# Shaping a helical minibinder against retinol dehydrogenase 12

A loop histidine offers a polar foothold amid the methionines, leucines and isoleucines of this site on retinol dehydrogenase 12 from Bdelloidea. A 68-residue minibinder was mutated against it, each round building on the best design so far, the working design. All structures and effects on binding came from prediction rather than measurement.

Target sequence: MVTFICRKLARGHCYIPENIHLTGKTIIITGAASGIGRVSAIELAKLGAKVIVGIRGKSRSETTAESIRHEANVSDEKVIGYNLDLSDLSVVKAFADEILSHEERIDILLNNAGTMQKSHLLTADGFESQFGTNHMGHFYLTKLLLPLLIRSEARVINVSSMMHCVVDDRGIDYEFQCSPYRPIHAYAQSKLAQIWHACELQERFGCRGISAYSVHPGAIMTSLTREMPPFILVFIRLLYYLIGKSPYEGALTSLYCCLSKDVKPGEFYADCKQAEASPIVYNKTLAEECWNFSEKMINEKTH

Starting binder: PTEKEIYEEMIKIAKEMEDETMAEMDEKAAANPDGEEDERRNTNQLWDLFALLQLQLDLRYRLRILAQ

Co-folded model of the target and the binder:
């Protein structure tokens, strides 16, 4: 009984309804090489969409697109891969230009890519690496595509994390001058920025047809190392068994935001339903500050 | 306890766990500065902490939903 209830809560309750067709729709997904991003790309392609995947490395992007087409059993034109390195704004620009030169519409932008770094590294543009990759790269990509997103009345989905909850009420430390470097906190800040980006995008452009969403995909099952004591490791594995999600189950909330008519724009989603985020998400002043900082930095770094 | 107090406690615990883990990694690095095995072990230790925190936050979220 308890096991069944816990697993039911962890798996979500949504399915992709039968008879949904995305023929004629164009979808962009970042981070589709593995995990929930790959599952999302496969499922959307199966529904008939043209799926463009942005993946670091030209060769990898092409190989990944072929792999996705094969698994989805779709023709060559249905999944296309381009090089995208969200840590390098010049590469983000080239990716966006490629899309704008070939595509007449973008119906869904799924900002799914995310990375975590243990060391205090800077991106090519001088940002702390997790903030620069997870937030600034997606911010710039969305900004570059915005005219086409508006004309298409697109949905924009930002994949965040419940980890955003560990950012205190002071908000984001944009300078990242604290020592020692706190990699998990830096990750959490980047994920909070992604939620704020969806909120602000909806506030600013919702009247022009944009629908923006943020998503917590759940605790996705992962391989644990042998660095933990055995008794703790057994407990953690049991907890993953009870409430963890497979990559497919983790993709369902993103797919729900992509497909469902019952979604409310501007909101945060988990388990295929609207969820409450940390109270800091609803601090309008800090959300506006993050948008203004991001826009200022993009203007400075890209002329 | 109020919802605000719960979030403040979660933030405090996450910060303390990260600070302790990073301090342990720094102490090990200073003791054995040329070890590639130590660097891989420290990376794995950080990923384990990340997974643990992710699970804790997700579990807490689910328990809040159940309490409603």
């Amino acid at each position: 009984m308890v096991t069944f209830i816990c697993r039911k809560l962890a798996r979500g309750h949504c399915y992709i309804p039968e008879n949904i067709h995305l023929t004629g729709k164009t979808i962009i997904i970042t981070g589709a090489a593995s995990g929930i991003g790959r599952v999302s790309a496969i499922e959307l392609a199966k529904l008939g969409a043209k799926v463009i995947v942005g993946i670091r490395g030209k060769s990898r992007s092409e190989t990944t697109a072929e792999s996705i087409r094969h698994e989805a059993n779709v023709s060559d034109e249905k999944v296309i891969g381009y090089n995208l390195d969200l840590s390098d704004l010049s590469v983000v620009k080239a990716f966006a230009d490629e899309i704008l030169s070939h595509e007449e519409r973008i119906d869904i932008l799924l900002n799914n890519a995310g990375t975590m770094q243990k060391s205090h590294l800077l991106t090519a543009d001088g940002f702390e690496s997790q903030f620069g990759t997870n937030h600034m790269g997606h911010f710039y990509l969305t900004k570059l595509l915005l005219p086409l997103l508006i004309r298409s009345e697109a949905r924009v989905i930002n994949v965040s994390s419940m980890m955003h909850c560990v950012v205190d009420d002071r908000g984001i430390d944009y300078e990242f001058q604290c020592s020692p470097y706190r990699p998990i906190h830096a990750y959490a800040q980047s994920k909070l920025a992604q939620i704020w980006h969806a909120c602000e995008l909806q506030e600013r452009f919702g009247c022009r047809g944009i629908s923006a969403y943020s998503v917590h995909p759940g605790a996705i099952m992962t391989s644990l190392t042998r660095e933990m004591p055995p008794f703790i490791l057994v407990f953690i594995r049991l907890l993953y068994y009870l409430i963890g999600k497979s990559p497919y189950e983790g993709a369902l909330t993103s797919l729900y935001c992509c497909l469902s008519k019952d979604v409310k724009p501007g909101e945060f989603y988990a388990d295929c339903k609207q969820a409450e985020a940390s109270p800091i998400v609803y601090n309008k002043t800090l959300a506006e500050e993050c948008w203004n900082f991001s826009e200022k930095m993009i203007n400075e770094k890209t002329h | 306890p109020t919802e605000k107090e719960i979030y403040e406690e979660m933030i405090k615990i996450a910060k303390e766990m990260e600070d302790e883990t990073m301090a342990e990694m720094d102490e090990k690095a200073a003791a054995n500065p040329d070890g590639e095995e130590d660097e891989r072990r420290n990376t794995n230790q950080l990923w384990d902490l990340f997974a643990l925190l992710q699970l804790q936050l997700d579990l807490r979220y689910r328990l809040r939903i159940l309490a409603q």

The binder's second helix ran along the site, with D58 hydrogen-bonded to that histidine, target H216. Its first helix lay against target V166 and R182.

## Along the second helix

In round 1, L46H/L59V/L66H rendered the binder far less sticky toward the target in the model. Binder L46 had rested against target K118, P183 and I184, L59 against target I243, and L66 against target L9. The variant could not be placed reliably. Polar histidines and a shorter valine may have covered these largely greasy surfaces poorly.

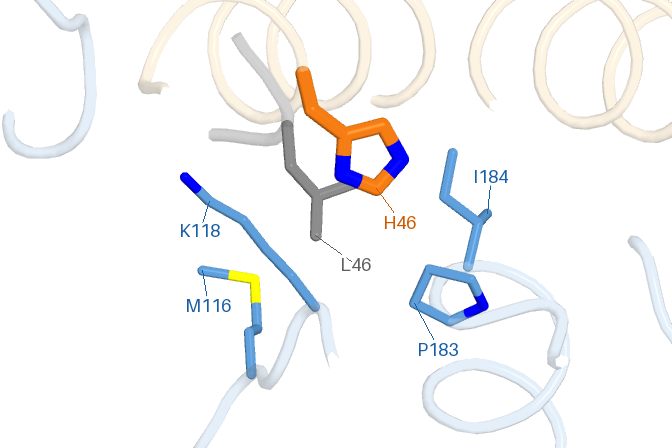
L46H near target M116, K118, P183 and I184, with the old side chain gray, the new one orange and target residues blue. Each close-up shows one of several predicted models, with close polar atoms joined by dashes; a bond that most other predictions lack is treated as absent in the text.

Round 2 brought N44D/W47F/A51S, and predicted affinity rose. Binder D44 kept target T225 but left E227, plausibly through charge repulsion. The smaller ring at 47 moved from target M116 to T222, while S51, like the alanine, only grazed the target. Binder T21 also gained a hydrogen bond to target R226. No single mutation could be credited, and all three entered the working design.

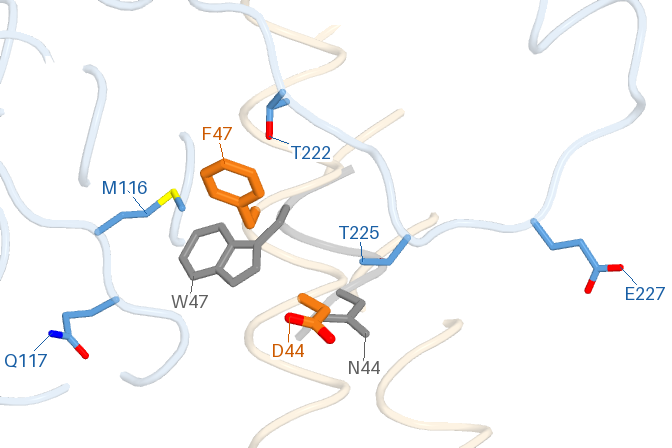
W47F and N44D near target M116, T222, T225 and E227.

With Y7F/E18I/F50L, round 3 gave looser modelled binding. Binder position 7 left target C165, S278 and P279. Isoleucine could not reproduce binder E18's salt bridge to target R182 or its hydrogen bond to the I184 backbone. Binder L50 retained target M116 and I184 but lost M163 and Y187. The pose also shifted, obscuring which loss mattered.

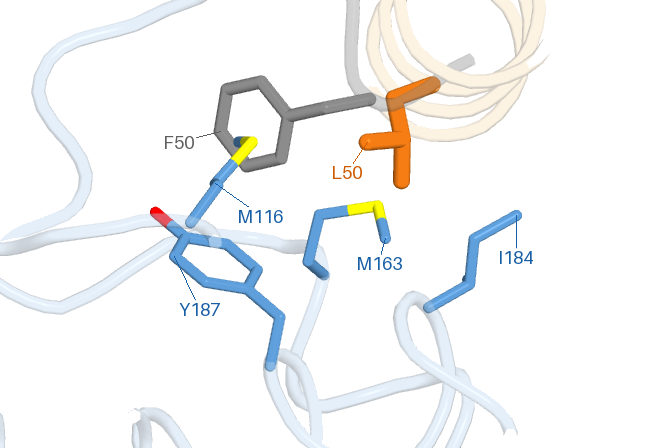
F50L among target M116, M163, I184 and Y187.

The D48T/L55E/R64S variant of round 4 showed much poorer predicted binding. Binder D48 had hydrogen-bonded to target T225 and the backbone of T225 and R226, whereas threonine touched I236 instead. Binder S64 lost arginine's salt bridge to target E276. L55E abandoned target Y240 and put a carboxylate against L239 and I243, probably a costly place for a charge.

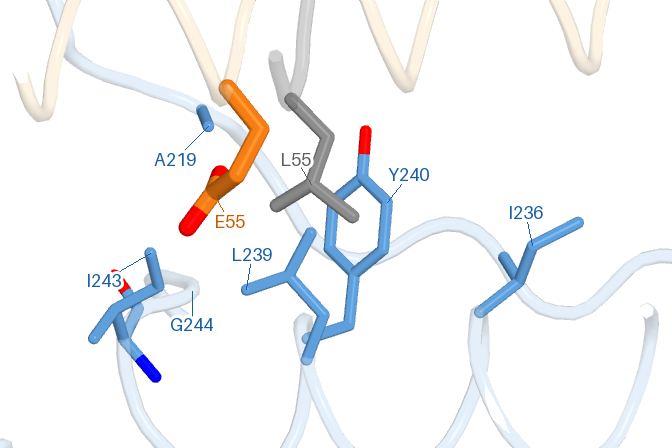
L55E near target L239, Y240 and I243.

## The target's R182 loop and nearby helices

In round 5 simulations, E18R/L53Y/L59V bound far less favorably than the working design. No dependable pose emerged, so explanations remained tentative. Arginine at binder 18 could have repelled target R182, tyrosine at 53 could have crowded target M163, and valine at 59 might have fallen short of target L239 and I243.

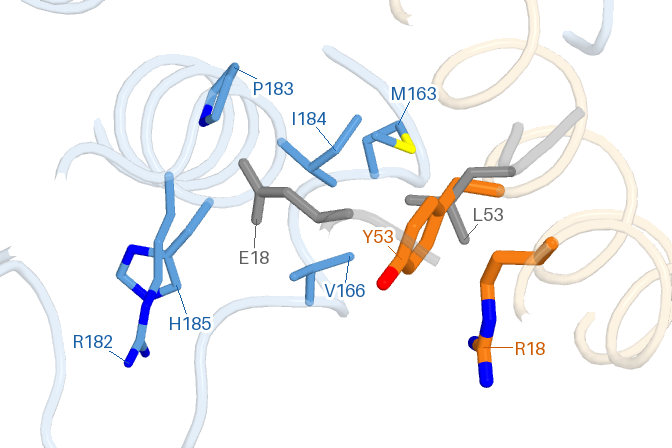
L53Y and E18R near target M163, V166, R182 and I184.

For predicted binding, round 6's Y7W/I11L/L52W was about neutral. Binder W7 only brushed target C165, and L11 kept target V166 while losing D168. Binder W52 gave up target L224 but still met M228 and I236, suggesting room for a larger hydrophobic side chain. The working design stayed unchanged.

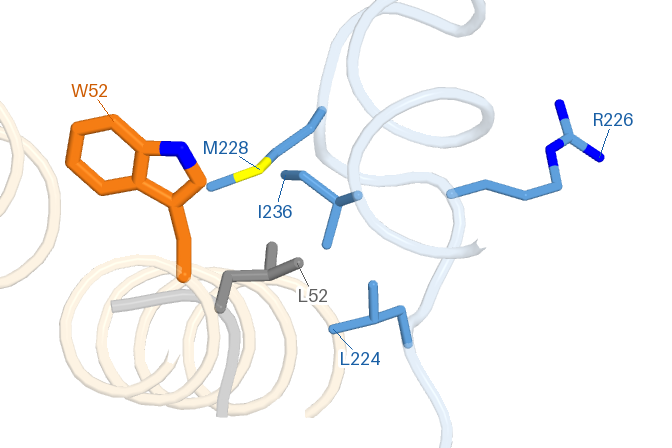
L52W near target L224, M228 and I236.

In round 7, E18Q/L59V/R62A left the binder much less sticky in the model. Its placement became uncertain. Binder E18 lost the charge that paired with target R182. Alanine could not replace binder R62, which had formed a salt bridge with target D271, hydrogen-bonded to the A10 backbone and leaned on I243. L59V had now appeared in three severe losses, making it suspect, though it was never tested alone.

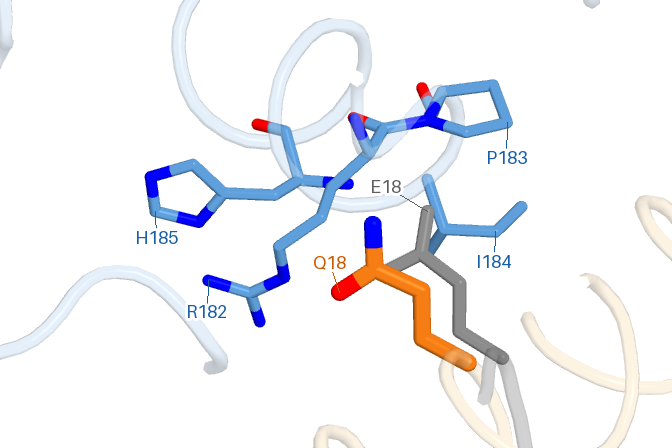
E18Q, laid onto the earlier design's pose, near target R182, P183, I184 and H185.

## Around the target's T225 loop

Round 8 introduced M22W/D48Y/Y61L, and computed affinity dropped sharply. In a shifted pose, binder Y48 exchanged aspartate's hydrogen bonds for contact with target I232 and I236. Binder W22 kept target P183 but lost K118, while L61 added target H216 and A270 to M162. The bulkier rings may have displaced the binder, and the new contacts evidently did not compensate.

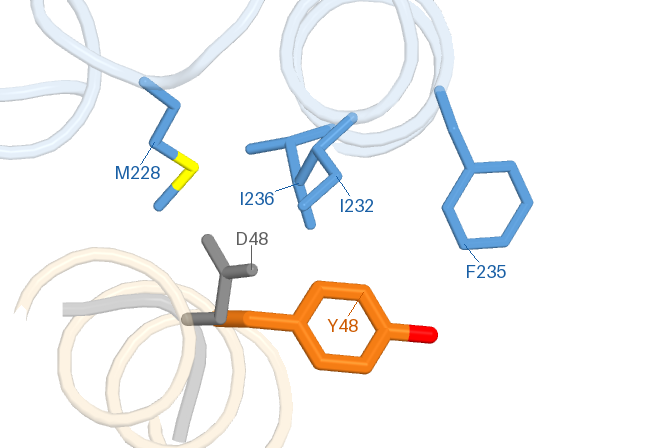
D48Y, with the old binder laid onto the new pose, near target M228, I232, F235 and I236.

With E9A/E18S/D48T in round 9, modelled binding held roughly steady. Binder position 9 had no lasting contact before or after. Binder S18 let go of target R182 and I184, and T48 traded the loop hydrogen bonds for contact with target M228. The pose shifted, bringing binder M10 and I13 onto target L239 and F235, perhaps in compensation. Neither E18 nor D48 appeared indispensable, which pointed toward L55E or R64S in round 4. These mutations were not kept.

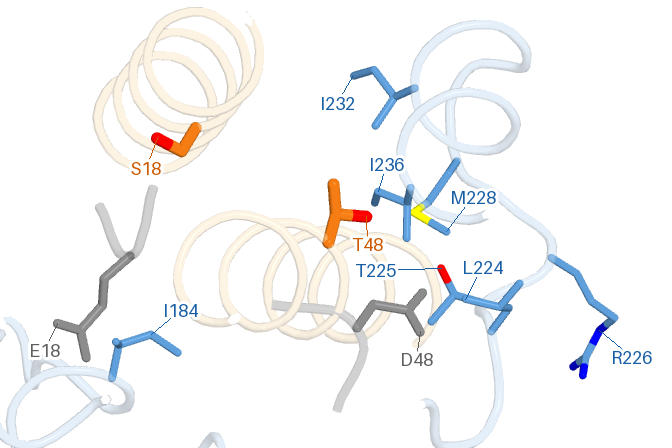
D48T and E18S near target I184, T225, R226 and M228.

## The patch around target M116 and I184

Round 10's E18K/L49K/F50Y variant showed far poorer computed binding. It found no trustworthy placement. Lysine at binder 18 risked repelling target R182, and lysine at 49 replaced a leucine that had touched hydrophobic target I184. Tyrosine at binder 50 added a hydroxyl that may not have fitted among target M116, M163, I184 and Y187.

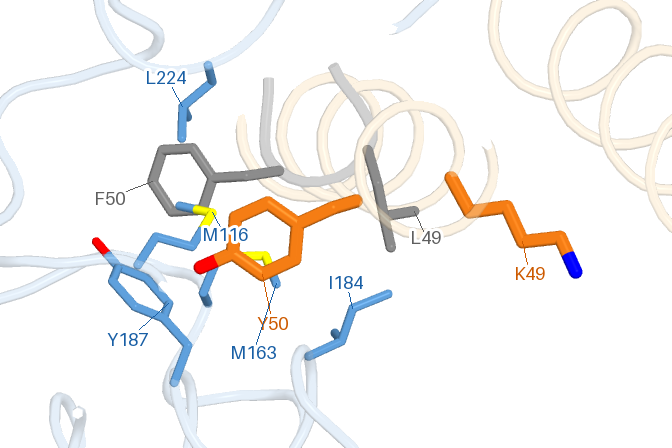
F50Y and L49K near target M116, M163, I184 and Y187.

In round 11 simulations, E24Y/F50Q/Q68M bound about as favorably as the working design, which was retained. Binder position 24 went from skimming target R226 to skimming M228, and 68 remained uninvolved. Binder Q50 lost target M163 and Y187, just as leucine had, so that loss alone seemed insufficient to explain round 3. The pose shifted, with binder M17 reaching target F235.

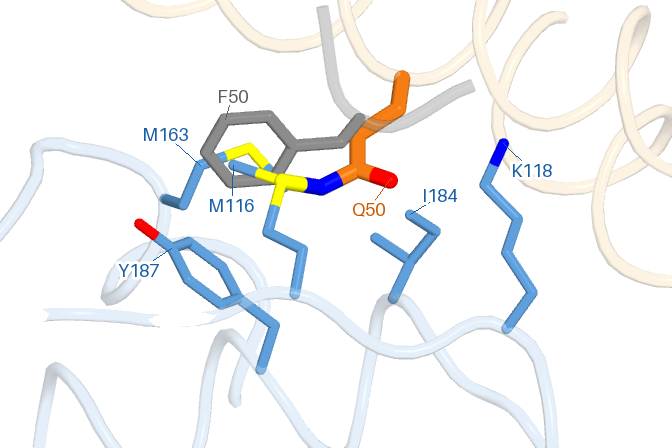
F50Q among target M116, M163, I184 and Y187.

In round 12, K28L/L46F/Y61H was predicted to be strongly beneficial. Binder position 28 made no sustained contact either way, and H61 touched target M162 as tyrosine had. Binder F46 kept target M116, K118 and P183 but lost Q117, and its broad ring may have covered that surface better. The pose shifted, setting binder M17 on target F235 and M22 on target V166 and I184. Round 11 had similar gains without benefit, so the contacts did not fully explain the improvement. This variant became the working design.

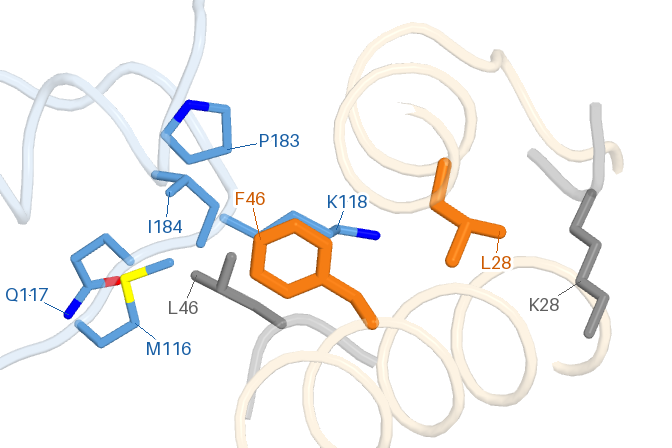
L46F and K28L with target M116, K118, P183 and I184.

In round 13, E16A/D38E/F47W made the modelled binder neither appreciably more nor less sticky. Binder positions 16 and 38 stayed clear of the target. Both rings at 47 lay on target M116, suggesting either aromatic served in this pose. Nothing was carried forward.

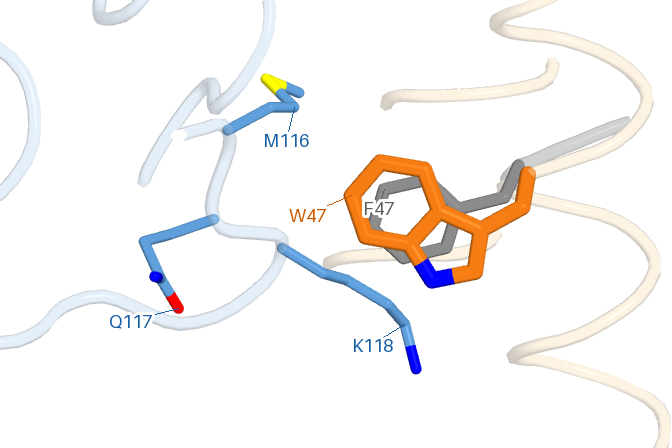
F47W near target M116, Q117 and K118.

Round 14 tried F50M/L52M/L66A, and predicted affinity hardly moved. Binder M50 retained only target M116, while M52 added target I232 to F235 and I236. Binder A66 touched target K8 instead of L9. Flexible methionines may have preserved enough hydrophobic cover, but the working design stood.

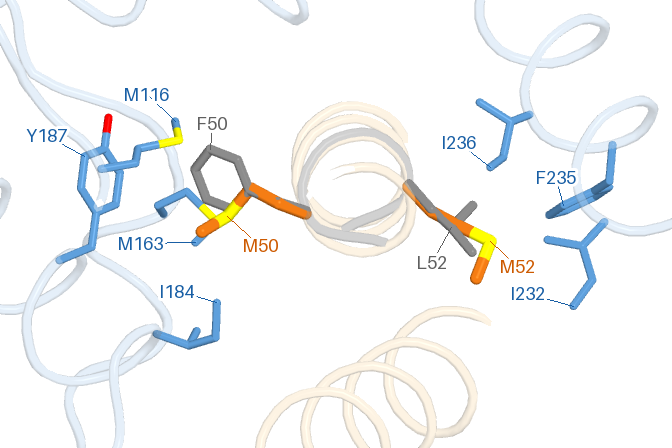
F50M and L52M near target M116, M163, I232, F235 and I236.

## What the target asks of a binder

The best design came from round 12. It carried K28L/N44D/L46F/W47F/A51S/Y61H and was predicted to bind far better than the start, with a confidently modelled interface.

Final binder: PTEKEIYEEMIKIAKEMEDETMAEMDELAAANPDGEEDERRNTDQFFDLFSLLQLQLDLRHRLRILAQ

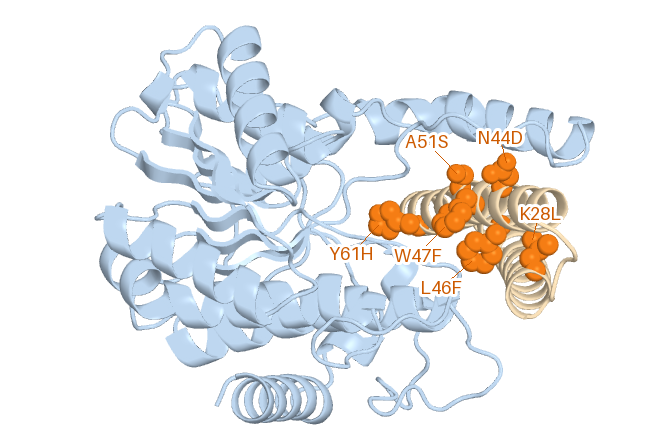
The final complex, with the target pale blue, the binder pale orange and side chains that differ from the start as orange spheres.

The predictions favored a hydrophobic second helix with well-placed polar partners. Aromatics at binder 46 and 47 covered target M116. Binder F50 and L53 met target M163 and I184, though 50 tolerated methionine or glutamine. Position 52 accepted leucine, methionine or tryptophan near target I236, and L55 suited target L239, Y240 and I243. On the first helix, M17 and M22 added hydrophobic cover.

The final polar pairings joined binder D48 to target T225, D58 to target H216, R62 to target D271, and D26 to target R182. Since mutations always came in groups, the warnings remained inferences. The predictions disfavored variants with charge at binder 49 or 55, positive charge at 18, histidine at 46, tyrosine at 48, 50 or 53, and, most repeatedly, valine in place of L59.